The binder covers a mostly helical patch of the damage-inducible protein CinA from Actinomycetaceae, along with parts of the neighbouring loops. The target sequence may represent one domain of that protein, and the binder is a nanobody (VHH).

Target sequence: MSCEEVSCAELINLLEAHKKTIAVAESLTGGLLAAAFVEVPGASHVFRGGVCTYATDTKHSVLGVSERRLAATGPVDPEVAKQMAMGVRSLMDSDFALSTTGVAGPGPSDGHPAGTVFVACAWNGGSTSRQLNLSGERDQVRAGAVCGALALLSDLLKTELLASAR

Starting binder: QVQLVESGGALVQPGGSLRLSCAASGFTFSTYAMRWYRQAPGKEREWVAGIVPREGDTSYEDSVEGRFTISRDDARNTVYLQMNSLKPEDTAVYYCAAVDVETGRYEPSYWGQGTQVTVSS

All structures and outcomes here are computed rather than measured, with each change's effect inferred from a predicted interface. Numbering runs sequentially along each chain, without an antibody scheme. Each candidate is compared with the parent sequence, the best design so far, and only an improvement is carried forward.

## R35->F

In CDR1, binder R35 hydrogen-bonds to the backbone of target L70, A71 and A72 and rests against A72 and T73. Could R35->F give the binder a tighter hold?

No, the predicted hold is far looser, and no reliable pose emerges. Phenylalanine cannot donate those hydrogen bonds, which probably anchor the binder to the helix.

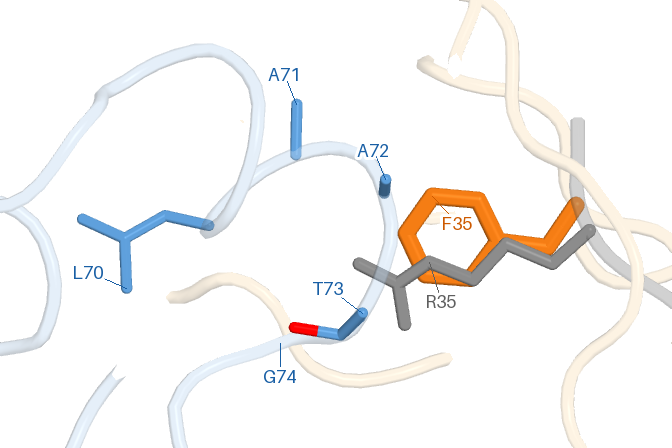
R35->F is shown beside target L70 through G74, with the old side chain gray, the new one orange and target residues blue. Each close-up shows one of several predicted models, with close polar atoms joined by dashes; the text follows the consensus of the predictions, so the two can differ.

## E55->R

Binder E55, in CDR2, only grazes target R68. Which direction does affinity move with E55->R?

Downward, in the prediction. The candidate's placement is uncertain, but turning a negative charge positive near R68 plausibly causes repulsion.

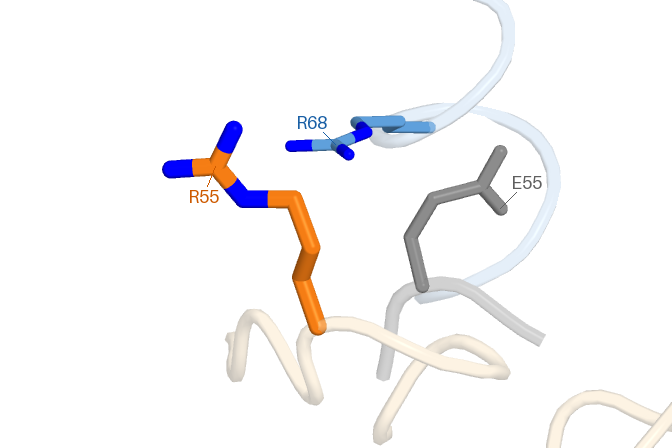
E55->R is shown with target R68.

## A33->Y

Binder A33, in CDR1, sits against target A71. Which binds more strongly, A33->Y or the parent sequence?

The parent sequence, by a wide computed margin. The candidate finds no dependable pose, perhaps because a tyrosine ring cannot fit where a methyl group meets the helix.

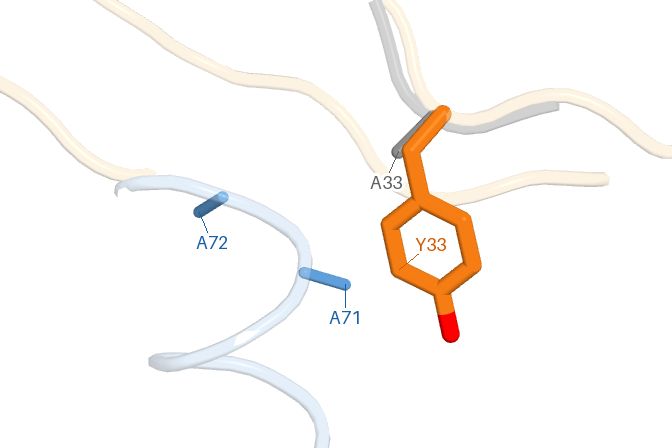
A33->Y is shown with target A71 and A72.

## Y106->V

In CDR3, binder Y106 lies across target T56, L70 and A71. Does the Y106->V candidate hold on more tightly?

Seemingly not; its modelled grip loosens sharply, and its position is unresolved. Valine is hydrophobic but probably too short to span the surface the ring covers.

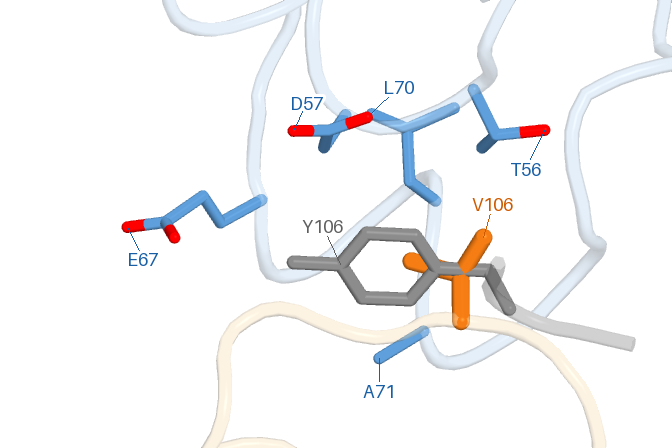
Y106->V is shown with target T56, D57, E67, L70 and A71.

## Y106->T

Could Y106->T, replacing the same binder ring over target T56, L70 and A71, tighten the hold?

No, a much looser hold is predicted, again without a trustworthy pose. Threonine keeps a hydroxyl but is about as small as valine, suggesting that the ring's reach and area matter.

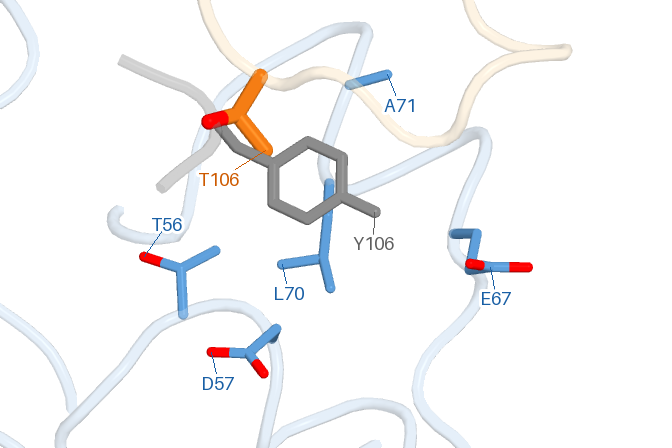
Y106->T is shown with target T56, D57, E67, L70 and A71.

## R54->E

Binder R54, in CDR2, has no lasting contact with the target. Which way does affinity move with R54->E?

Upward, as computed, and this candidate becomes the parent sequence. E54 forms a salt bridge with target R68, so trading likely repulsion for attraction may explain the gain.

Other contacts shift too. The backbone of binder P53 hydrogen-bonds to target R68, while binder V99 and Y106 reach target A71 and E67, respectively. Binder E44 leaves target P113, binder D57 loses its salt bridge to R68, and binder G104 loses its backbone hydrogen bond with target D57.

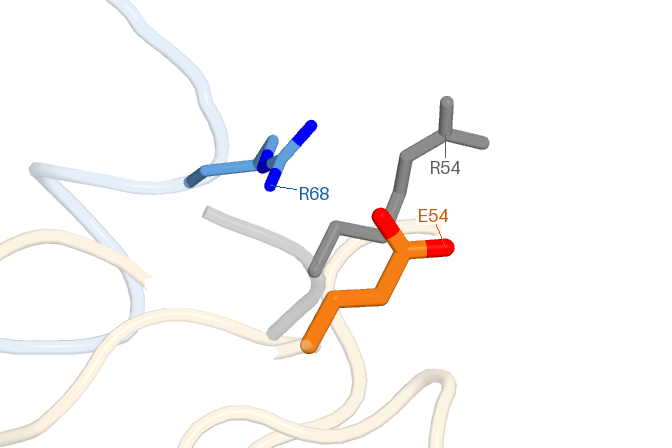
R54->E is shown with target R68, the old binder laid onto the new pose.

## E54->D

Binder E54 now pairs with target R68. How does E54->D rank against the parent sequence?

They look equivalent in predicted strength, so E54 stays. Aspartate also bridges to R68, suggesting that charge matters more than length here.

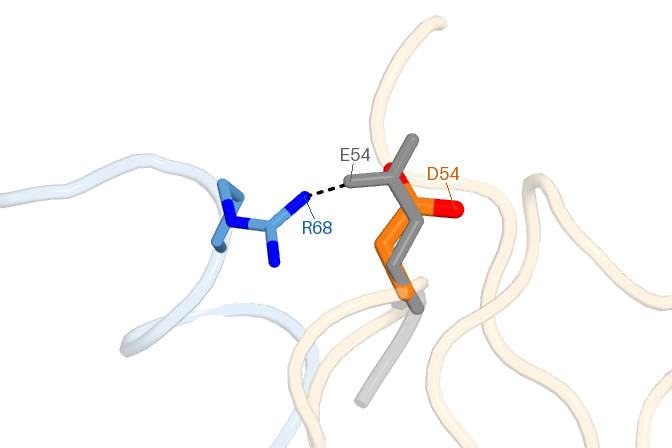
E54->D is shown with target R68.

## P53->F

Binder P53, in CDR2, touches target R68 and hydrogen-bonds to it through the backbone. Does P53->F make the binder hold more tightly?

Seemingly not; the modelled grip stays similar. F53 makes no persistent contact, and binder V99 leaves target A71, so the lost contacts appear dispensable.

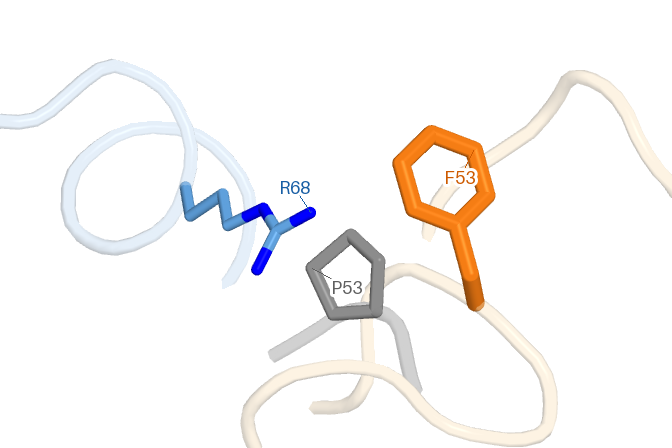
P53->F is shown with target R68.

## V52->L

Binder V52, also in CDR2, presses against target R68. Could V52->L give a tighter hold?

No, the expected hold is far looser, with no convincing pose. Leucine is longer and branches farther from the backbone, so it may crowd the helix.

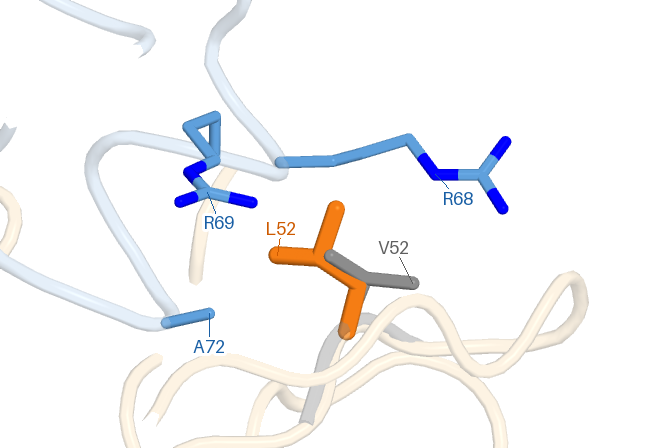
V52->L is laid onto the earlier design's pose beside target R68, R69 and A72.

## S59->D

In CDR2, binder S59 hydrogen-bonds to target R69. Where does S59->D take the affinity?

Steeply downward in the prediction, even though D59 touches R69 and forms a salt bridge with it. Binder E44 moves from target P108 to P113, and binder W47 gains contact with target A72 but loses its backbone hydrogen bond with G111. Target R68 regains its bridge to binder D57 and loses its hydrogen bond to binder P53.

These contacts do not clearly explain so large a drop. Stripping water from a carboxylate may cost more than the bridge repays.

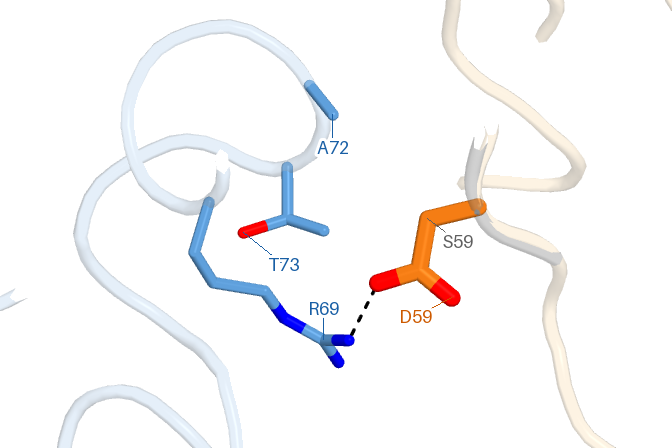
S59->D is shown with target R69, A72 and T73, the old binder laid onto the new pose.

## V52->D

V52->D puts an acid where the binder's valine meets target R68. Does this candidate or the parent sequence bind more strongly?

The parent sequence is predicted to be far stronger, and the candidate cannot be placed reliably. Despite the nearby arginine, this spot may be too enclosed for a charge.

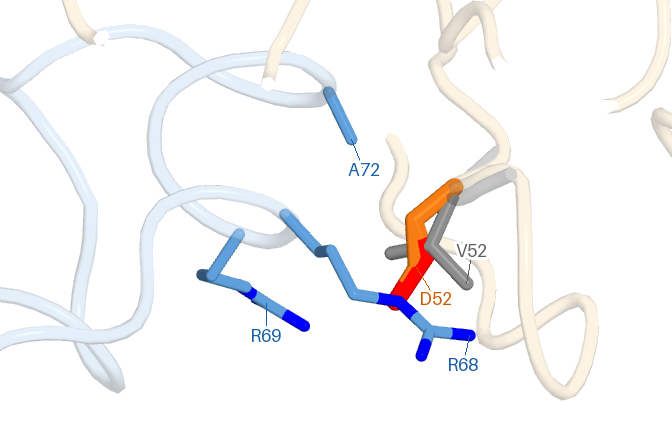
V52->D is laid onto the earlier design's pose beside target R68, R69 and A72.

## E54->G

E54->G removes the binder side chain that bridges to target R68. Does this candidate hold on more tightly?

Seemingly not; its computed grip loosens. G54 has no stable contact, binder E44 leaves target P108, and the backbone hydrogen bonds from binder W47 and P53 to target G111 and R68 disappear. The missing negative charge is a likely cause, perhaps compounded by glycine's flexibility.

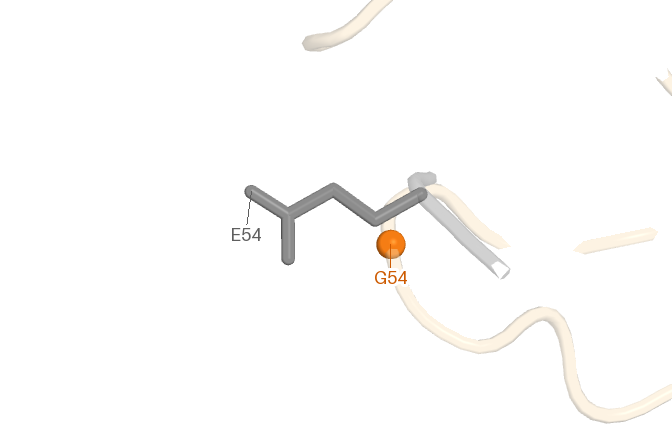
E54->G is shown with the old binder laid onto the new pose and no target residue close enough to draw.

## A33->L

Binder A33 now nestles against target A71 and A72. Could A33->L strengthen the hold?

No, the modelled hold is far weaker, with no settled pose. Leucine fares like tyrosine, which points to a lack of room for bulk, aromatic or not.

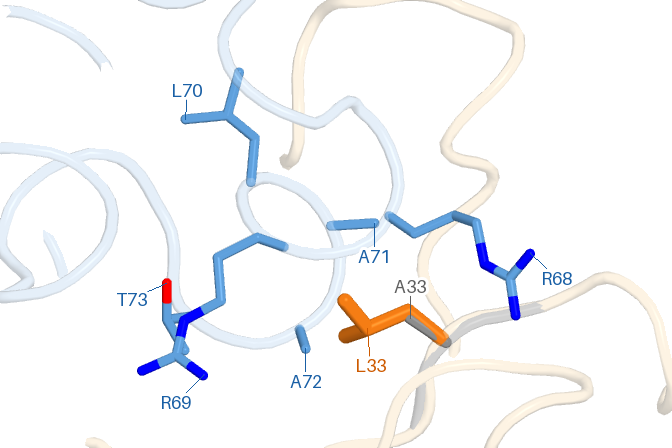
A33->L is laid onto the earlier design's pose beside target R68 through T73.

## P53->D

Binder P53 leans on target R68 and offers it a backbone hydrogen bond. Which direction does affinity move with P53->D?

Nowhere; predicted affinity stays about level, and proline remains. Binder D53 and D57 both bridge to R68, and binder G104 regains its backbone bond with target D57, while binder V99 leaves target A71. With binder E54 already present, further acids may add little.

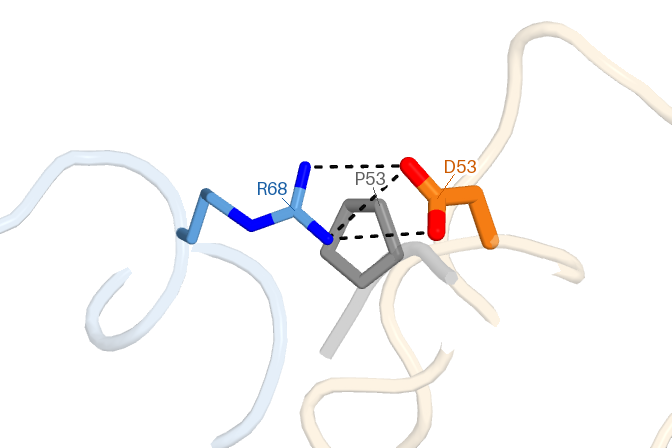
P53->D is shown with target R68.

## I51->V

Binder I51, in CDR2, just brushes target A72. Which binds more strongly, I51->V or the parent sequence?

The parent sequence, according to the prediction. V51 keeps no regular contact. Binder P53 loses its hydrogen bond to target R68, and binder V99 and Y106 leave target A71 and E67. Binder E44 and G104 regain their contacts with target P113 and D57. Isoleucine may help indirectly, by supporting the binding loops.

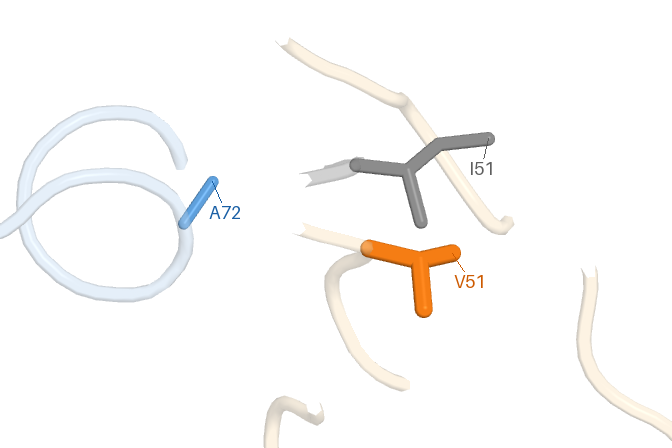
I51->V is shown with target A72.

## V52->T

V52->T swaps a methyl for a hydroxyl on the binder side chain resting against target R68. Does this candidate hold on more tightly?

Seemingly yes; its predicted grip tightens, and it becomes the parent sequence. T52 still rests on R68, while binder P53 loses its hydrogen bond there, so the contacts do not explain the gain. Unlike leucine or aspartate, threonine keeps valine's shape, and its uncharged polarity may suit the neighbouring arginine.

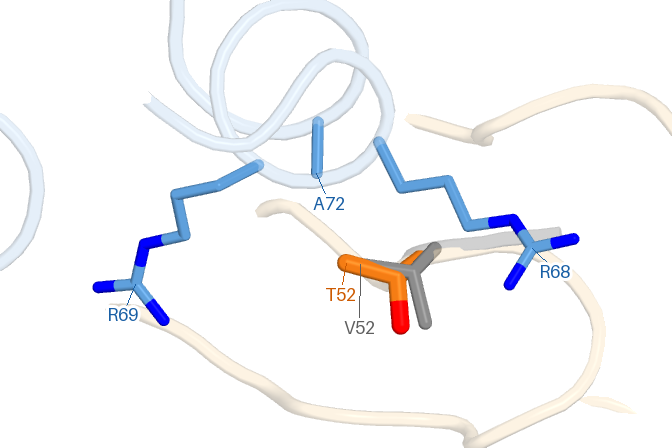
V52->T is shown with target R68, R69 and A72.

## E55->D

In this parent sequence, binder E55 forms a salt bridge with target R68. Could E55->D tighten the hold?

No, the computed hold stays similar, and E55 is kept. D55 preserves the bridge, and binder D57 gains one with target R69. Either acid seems to serve at position 55.

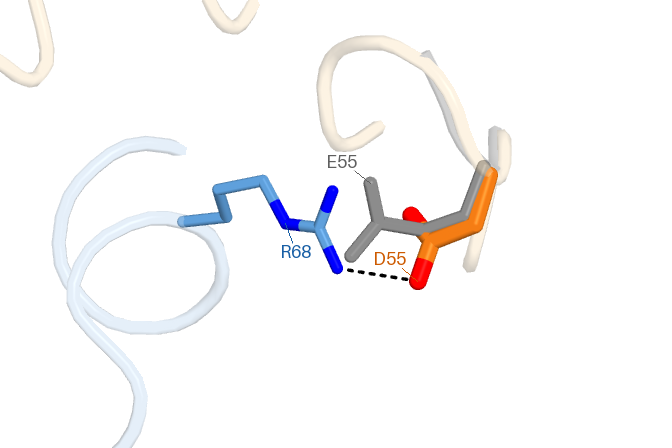
E55->D is shown with target R68.

## V101->P

In CDR3, binder V101 lies against target E67, R68 and A71. Which way does affinity move with V101->P?

Sharply upward, as modelled, and the change is kept. P101 touches the same residues, so new partners do not account for the gain. Proline restricts the backbone and may hold CDR3 in a shape that fits the helix.

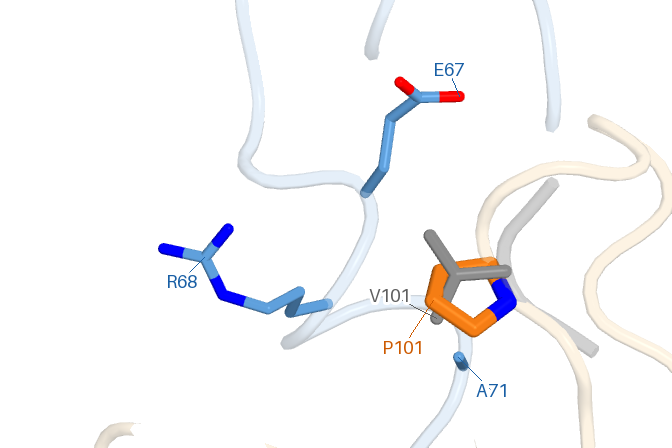
V101->P is shown with target E67, R68 and A71.

## What does this target want from a binder?

The best design overall carries V52->T + R54->E + V101->P. It is predicted to bind far more strongly than the starting binder, with a confidently modelled interface.

Final binder: QVQLVESGGALVQPGGSLRLSCAASGFTFSTYAMRWYRQAPGKEREWVAGITPEEGDTSYEDSVEGRFTISRDDARNTVYLQMNSLKPEDTAVYYCAAVDPETGRYEPSYWGQGTQVTVSS

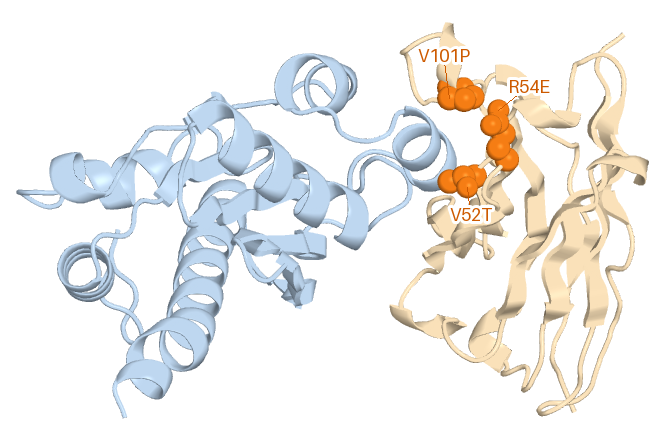
The whole final complex is shown with the target pale blue, the binder pale orange and side chains that differ from the start as orange spheres.

The predictions favor a close fit around the target helix from E67 to T73. On the binder, that means arginine at 35 to hydrogen-bond with the helix backbone, a small alanine at 33, proline at 101, and a broad tyrosine at 106 that also covers target T56 and D57. Binder E44, W47 and V99 add contacts, though no candidate tests them.

Around target R68 and R69, the predictions favor a compact, neutral threonine at binder position 52, serine at 59 to hydrogen-bond with target R69 and D77, and isoleucine retained at 51. Either acid suits binder positions 54 and 55, although E55 holds the salt bridge to R68 in the final model. Position 53 tolerates quite different side chains.

On the binder, they disfavor bulk at 33, extra length at 52, loss of the arginine at 35 or the ring at 106, and positive charge at 54 or 55. Acids at 52 and 59 are also strongly disfavored, so a nearby target arginine is not enough reason to add a negative charge.